User: A tyrosine ringed by binder side chains marks this site on thermonuclease from Roseibium sp. TrichSKD4.

The target sequence is: MYEYKAHVTSVYDADTITADIDLGFKAALKGVKLRLYSIDAPEMRGQEKEQGRISRDWLRERILGKDVFVRTYKDQTGKYGRWLAEIYPLDDQRQSYNAMLVAEGLAKPAFYT

The starting minibinder, 63 residues long, is: MTEQELINAMMKRLFDYADDRLEEARLNGEDPTEPEAVSAEFWRIIDDGSDDEIVAMYERLFG

Predicted starting complex, target first:
């Protein structure tokens, strides 16, 4: 498991984002697709669409265009090529945004990640 | 695969494609106008469009 500073460039929904990962040594991975580990956001279409937008906007307001800390699970590439990650405020790593989303009722815990 | 699951997969592929186009233009120092238009089309469809528009965009780009 590794920790990185990252710059969030896009938020699709409350569990799917894109970020530029700072590797140190003047190296970065740009446009990395991340899946928020252990949670499941409401769908962006269908019956859950309105809740999906609420959850997305909550997360966007807090992370889009900002820096976060990212903890990755390196041996889980994800079926769809996404890194599995927990993301944290830079100034407070006691609780992840993953955990905050669940605590706010904006996402559900997921059994598989 | 349910119809909703298929639509969700299409949306995520479109999202990734639009992001990849923007990142490629930025890294190569290219004019971002077309990638920005693709991204704007995607987000308009997500926010205000129909599932049929999602399928149409997907088929136009990947079909």
């Amino acid at each position: 498991m590794y920790e990185y500073k990252a710059h969030v460039t896009s938020v699709y929904d409350a569990d799917t984002i894109t970020a530029d990962i700072d590797l140190g040594f003047k190296a970065a991975l740009k446009g990395v697709k991340l899946r928020l580990y252990s949670i499941d956001a409401p769908e962006m279409r269908g019956q859950e669409k309105e809740q999906g937008r609420i959850s997305r906007d909550w997360l966007r307001e807090r992370i889009l265009g900002k820096d976060v800390f990212v903890r990755t699970y390196k041996d889980q590439t994800g079926k769809y090529g996404r890194w599995l990650a927990e993301i944290y405020p830079l100034d407070d790593q006691r609780q992840s945004y993953n955990a905050m989303l669940v605590a706010e009722g904006l996402a559900k815990p997921a059994f598989y990640t | 695969m349910t119809e909703q699951e298929l639509i969700n997969a299409m949306m995520k592929r479109l999202f990734d494609y639009a992001d990849d186009r923007l990142e490629e233009a930025r890294l190569n120092g290219e004019d971002p106008t077309e990638p920005e238009a693709v991204s704007a089309e995607f987000w308009r469809i997500i926010d205000d469009g129909s599932d049929d528009e999602i399928v149409a965009m997907y088929e136009r780009l990947f079909g």

How do they meet?

Expert: All structures and outcomes here come from computation, with none measured by experiment. The tyrosine, target Tyr12, lies on a strand against binder Met11, Lys12 and Phe15 from helix 1, and Phe42 and Trp43 from helix 2. Acidic binder residues pair with target Lys33, Arg45, Arg56 and Arg82.

User: Is the Phe15→Tyr candidate a stronger binder?

Expert: Yes, it is predicted to be stronger. The ring still rests against target Ser10 and Tyr12, and the added hydroxyl allows hydrogen bonds to target Ser10 and Thr18, which likely explains the gain. This candidate becomes the template, the design that further mutations build on.

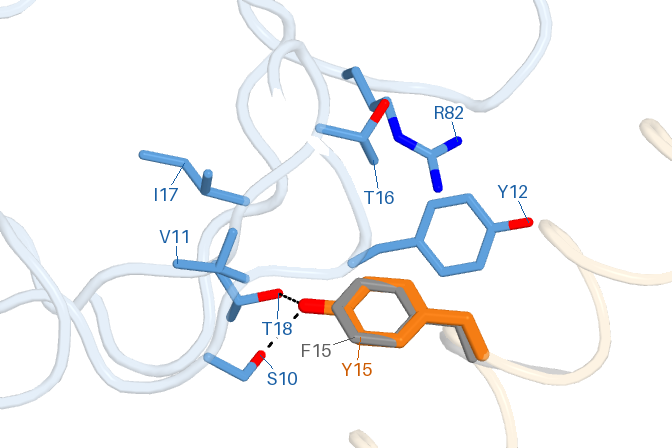
Phe15→Tyr, with the old side chain gray, the new one orange, and target residues including Ser10, Tyr12 and Thr18 blue. Dashes in these pictures mark polar contacts in a single prediction; the text counts only contacts that most of the models share.

User: Say what Ala9→Phe + Lys12→Asn + Trp43→Glu does to the interaction with the target.

Expert: It loosens the predicted interaction greatly, so the template stays. Binder Ala9 only grazes target Tyr80 beforehand, while Lys12 and Trp43 lie against target Tyr12. The candidate has no reliable modelled position. Uncovering Tyr12 may hurt, but no single mutation can be blamed.

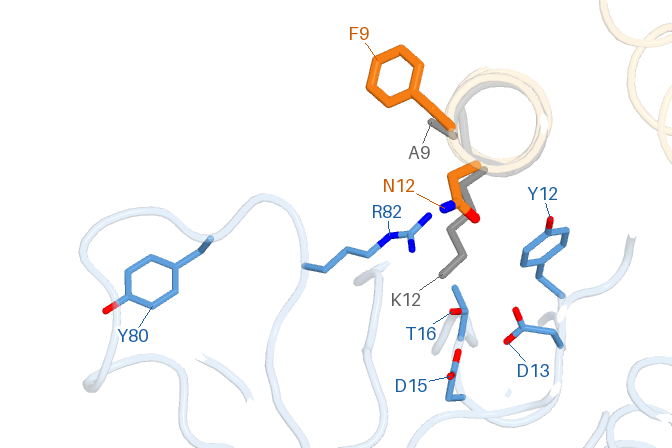
Lys12→Asn and Ala9→Phe, with target Tyr12, Tyr80 and Arg82.

User: Is binding enhanced by Met11→Arg + Lys12→Leu + Glu23→Ala?

Expert: No, predicted binding is greatly diminished, and these helix 1 mutations are dropped. In the template, Met11 touches target Met44 and Arg45, Lys12 touches target Tyr12, and Glu23 sits near the similarly charged target Asp20. A new arginine might repel Arg45, but the mutations come together and their contacts are uncertain.

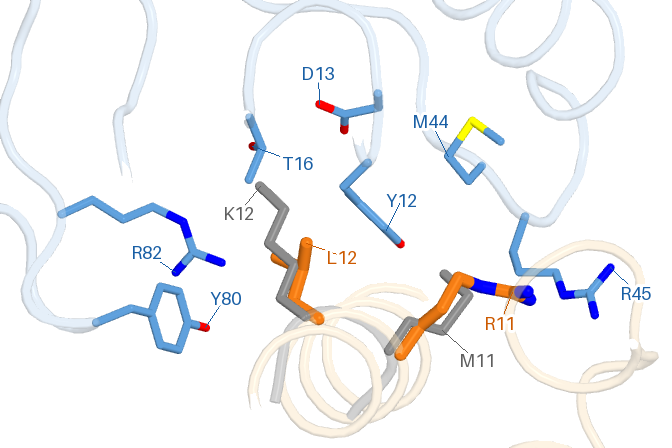
Lys12→Leu and Met11→Arg laid onto the template's pose, with target Tyr12, Met44 and Arg45.

User: Does Ile46→Ala make a stronger binder?

Expert: No, it is predicted to bind about as well, and the template is unchanged. This helix 2 position hydrogen bonds to target Arg45 through its backbone, which alanine does too, so the larger side chain seems dispensable.

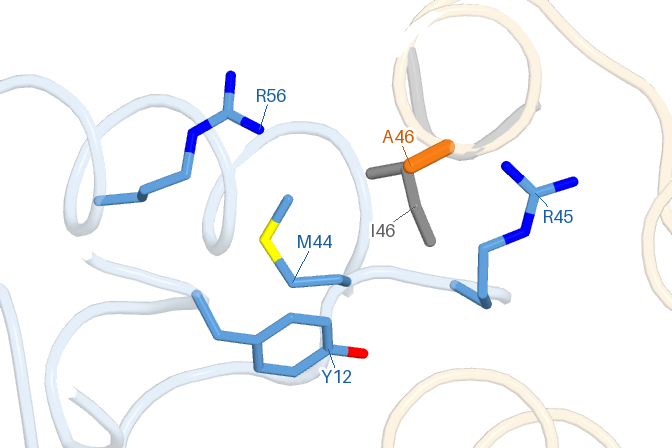
Ile46→Ala, with target Tyr12, Met44, Arg45 and Arg56.

User: What does Asp16→Lys do to the interaction?

Expert: It loosens the modelled interaction, so Asp16 stays. From helix 1, the aspartate touches target Lys33 and forms a salt bridge with target Arg82. Lysine keeps the Lys33 contact but loses the bridge. Binder Tyr15 and Asp19 gain packing against Lys33, apparently too little to offset a positive charge among positive neighbours.

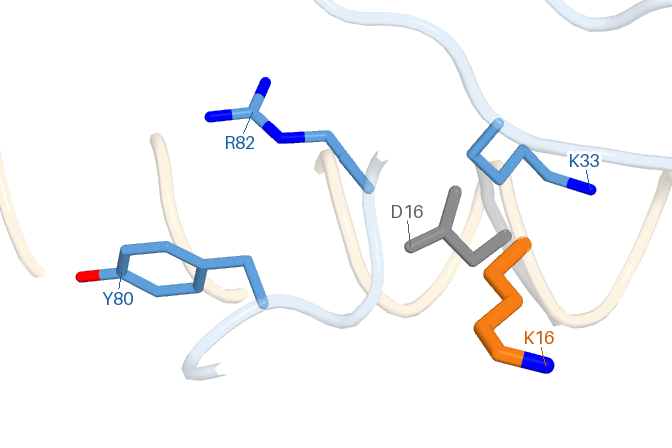
Asp16→Lys, with target Lys33, Tyr80 and Arg82.

User: Is binding enhanced by Asp16→Glu?

Expert: No, it is predicted to be diminished, and the template keeps aspartate. Glutamate preserves the charge but is one carbon longer. The candidate cannot be placed with confidence, so the fate of the bridge to target Arg82 is unknown. Length may matter here as well as charge.

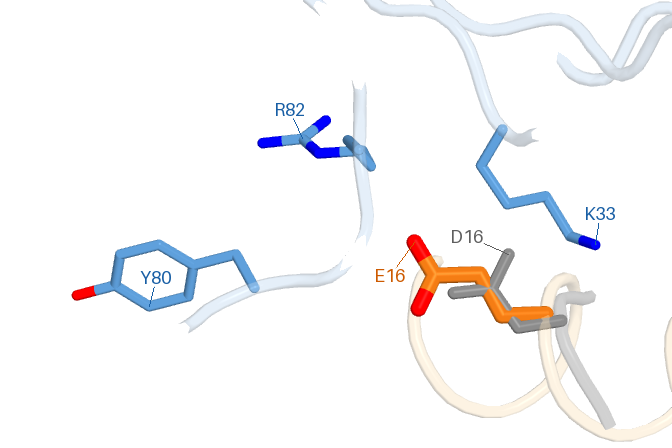
Asp16→Glu, with target Lys33, Tyr80 and Arg82.

User: Is the Asp19→Leu candidate a stronger binder?

Expert: No, it is predicted to be weaker and is set aside. Asp19, on binder helix 1, hydrogen bonds to target Ser10 and Thr18 and pairs with target Lys33. Leucine merely rests against Ser10 and Thr18, whose hydroxyls probably prefer a polar neighbour.

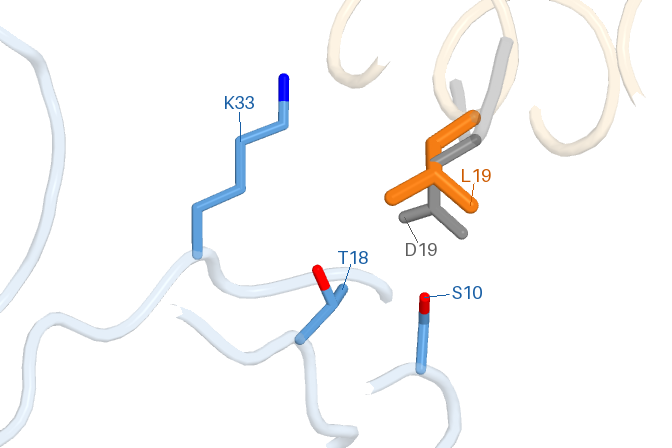
Asp19→Leu, with target Ser10, Thr18 and Lys33.

User: Say what Asp20→Pro in the binder does to the interaction.

Expert: It loosens the computed interaction sharply and is not kept. Binder Asp20 forms a salt bridge with target Lys33, whereas the candidate has no trustworthy pose. Proline removes the charge and lacks the backbone hydrogen a helix uses, so it may also distort helix 1.

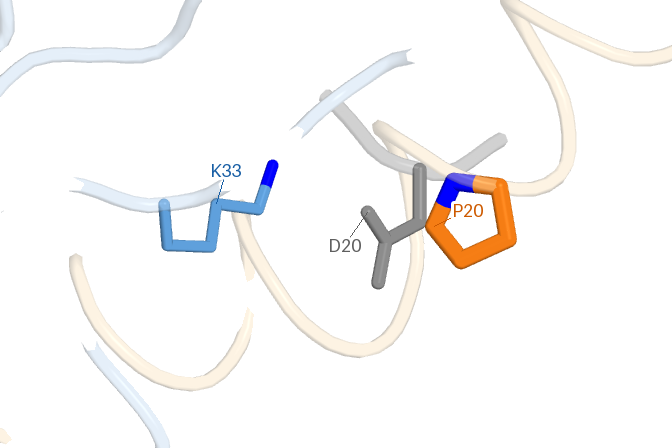
Asp20→Pro laid onto the template's pose, with target Lys33.

User: Is binding enhanced by Asp19→Glu + Glu23→Thr + Ile46→Ala?

Expert: Yes, predicted binding is greatly enhanced, and all three enter the template. Glu19 keeps the hydrogen bond to target Ser10 but gives up target Thr18 and Lys33. Thr23 removes a negative charge near target Asp20 and settles against the target loop at Lys30 and Gly31. Ala46, about neutral alone, retains its backbone bond. Relief of repulsion is a plausible cause, though no candidate isolates it.

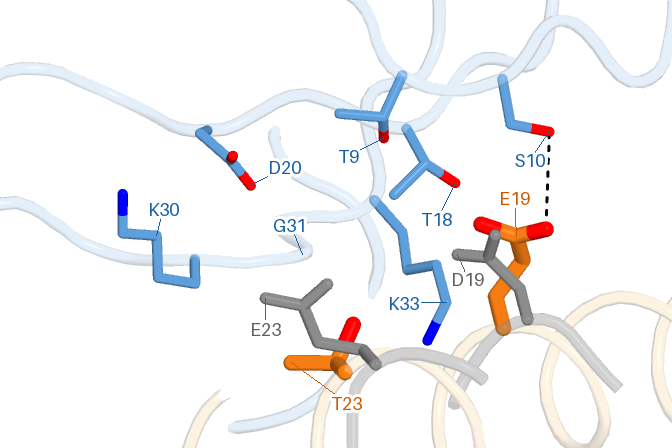
Asp19→Glu and Glu23→Thr, with target Ser10, Thr18, Asp20, Lys30, Gly31 and Lys33.

User: Does Trp43→Phe make a stronger binder?

Expert: No, the prediction is a weaker binder, so Trp43 remains. Tryptophan reaches from helix 2 to target Tyr12, while phenylalanine only brushes target Ser10, Val11 and Arg60. Binder Tyr15 picks up target Thr16, but the smaller ring seems unable to cover Tyr12.

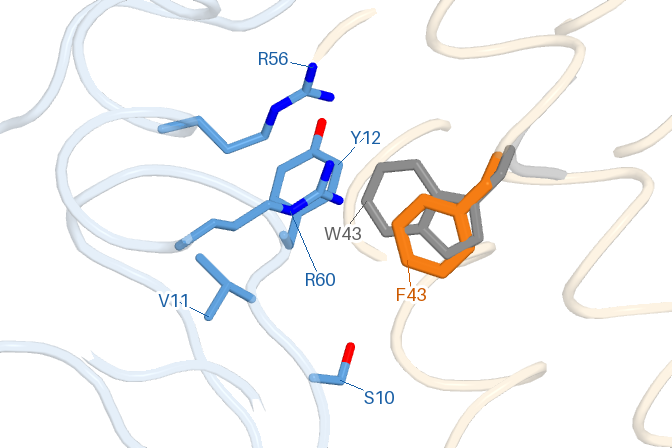
Trp43→Phe, with target Ser10, Val11, Tyr12 and Arg60.

User: What does Tyr15→Met + Arg26→Lys + Leu27→Ala do to the interaction?

Expert: It loosens the predicted interaction greatly, and the template stands. Beforehand, binder Tyr15 bonds to target Ser10 and Thr18, while farther along helix 1, Arg26 pairs with target Asp20 and Leu27 touches target Lys30. The new arrangement is too uncertain to show which loss matters.

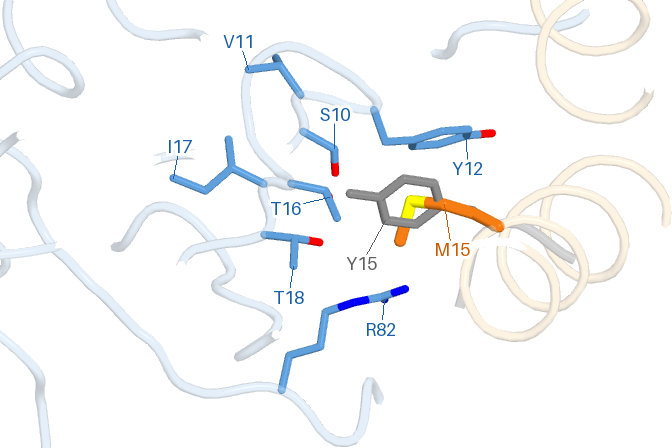
Tyr15→Met from this combination, with target Ser10, Tyr12 and Thr18.

User: Is binding enhanced by Tyr15→Met alone?

Expert: No, computed binding is greatly diminished, so Tyr15 stays. Methionine still touches target Tyr12 but loses the hydrogen bonds to target Ser10 and Thr18. Binder Arg26 also loses its bridge to target Asp20, and new hydrogen bonds from binder Gln4 and Glu19 do not compensate. This mutation could by itself account for the preceding result.

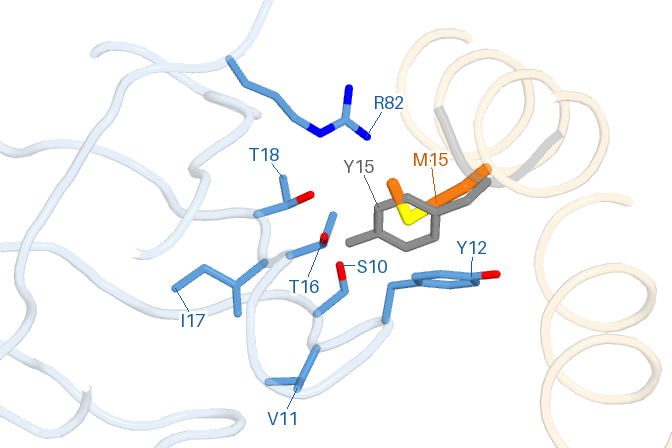
Tyr15→Met, with target Ser10, Tyr12 and Thr18.

User: Is the Gln4→Tyr candidate a stronger binder?

Expert: No, it is expected to bind about as well and is not adopted. Early in helix 1, tyrosine keeps glutamine's contact with target Arg45 and adds target Gly46, while binder Asn8 gains a hydrogen bond to the Arg45 backbone. The contacts do not explain why these additions bring no clear benefit.

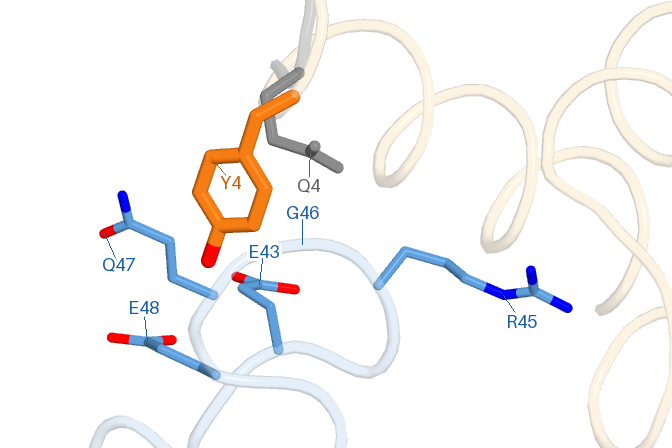
Gln4→Tyr, with target Glu43, Arg45 and Gly46.

User: Say what Trp43→Gln does to the interaction.

Expert: It loosens the modelled interaction greatly, and the template keeps tryptophan. Glutamine trades packing against target Tyr12 for a hydrogen bond to target Arg60, and binder Ile7 and Ile54 lose touch with target Arg45. Together with the phenylalanine result, this suggests that position 43 needs a large ring.

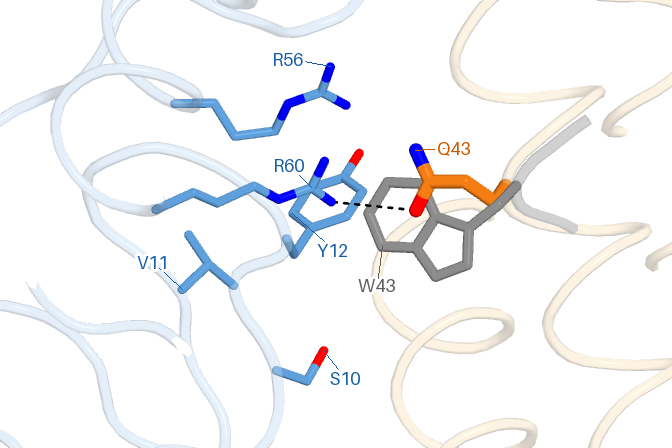
Trp43→Gln, with target Tyr12, Arg56 and Arg60.

User: Is binding enhanced by Met11→Gln?

Expert: Yes, it is predicted to be enhanced, and Gln11 joins the template. Like methionine, glutamine lies against target Tyr12 and Arg45, but it also hydrogen bonds to both. The backbone of binder Ser50 gains a bond to Arg45 as binder Ile7 slips away from it. Similar length with a polar tip probably suits these partners.

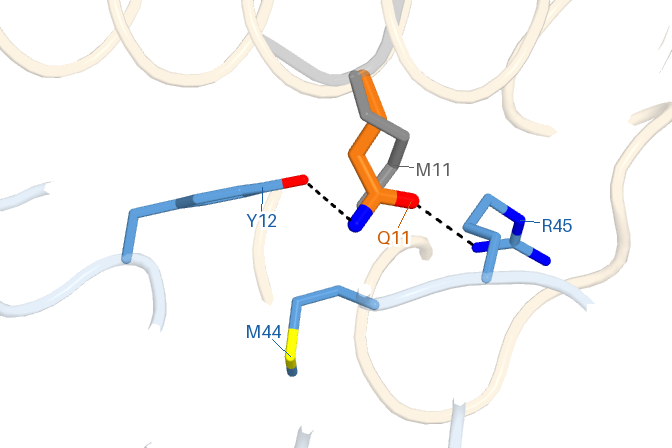
Met11→Gln, with target Tyr12, Met44 and Arg45.

User: Does Ile7→Val + Tyr15→His + Arg26→Glu make a stronger binder?

Expert: No, it is predicted to be far weaker and is discarded. Either residue at binder position 7 only skims target Arg45. His15 touches target Tyr12 but lacks the bonds to target Ser10 and Thr18, and Glu26 pairs with target Lys30 in place of target Asp20. The loss at position 15 echoes the methionine result, although the other mutations may contribute.

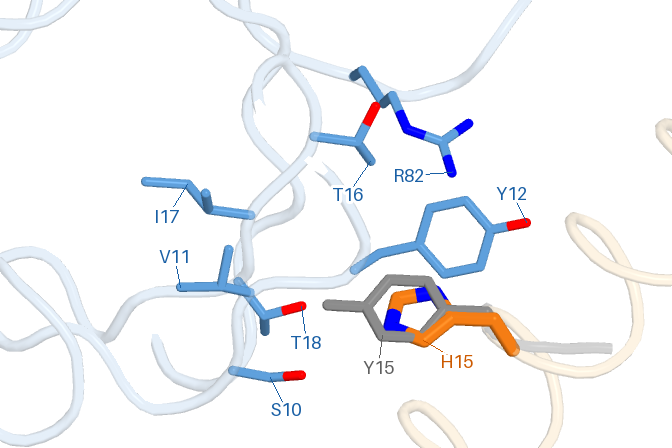
Tyr15→His, with target Ser10, Tyr12 and Thr18.

User: What does Asn8→Trp do to the interaction?

Expert: It loosens the predicted interaction, so Asn8 stays. On helix 1, asparagine rests against Glu43 in a target loop. Tryptophan keeps that contact and adds target Arg45, so the contacts alone do not account for the decline.

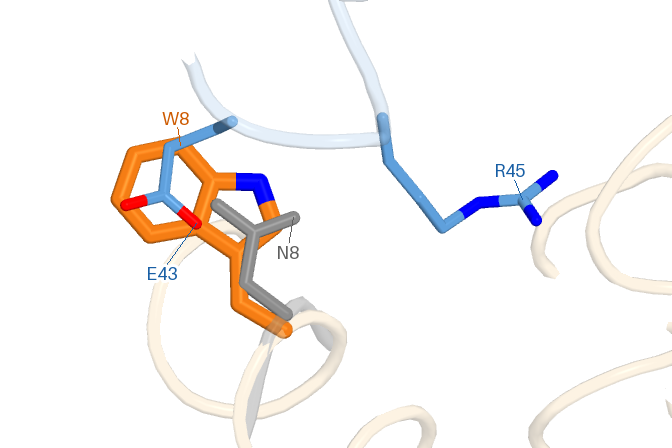
Asn8→Trp, with target Glu43 and Arg45.

User: Which design comes out best overall?

Expert: The template carrying Met11→Gln + Phe15→Tyr + Asp19→Glu + Glu23→Thr + Ile46→Ala does. It is predicted to bind far better than the starting design, with a confidently modelled interface.

Its sequence is: MTEQELINAMQKRLYDYAEDRLTEARLNGEDPTEPEAVSAEFWRIADDGSDDEIVAMYERLFG

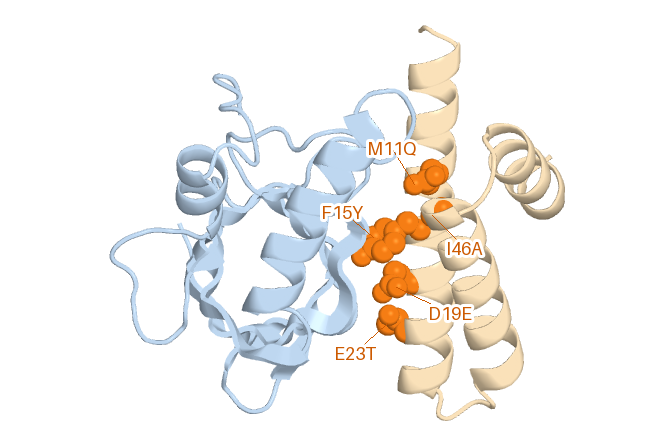
The whole final complex, with the target pale blue, the binder pale orange, and side chains that differ from the start as orange spheres.

User: What does this target want from a binder?

Expert: The predictions favor enclosing target Tyr12 with side chains that also satisfy nearby polar groups. On the binder, that means tyrosine at 15 to reach target Ser10 and Thr18, glutamine at 11 to link target Tyr12 and Arg45, and tryptophan at 43, supported by Lys12 and Phe42. Target Arg45 is also held by binder Asp51 and by backbone groups around the end of helix 2, where alanine suffices at 46.

Along helix 1, they favor aspartates at 16 and 20, facing target Arg82 and Lys33, and the combination of glutamate at 19 with neutral threonine at 23. They disfavor methionine at 15, smaller residues at 43, a longer or positive side chain at 16, leucine at 19, proline at 20 and tryptophan at 8.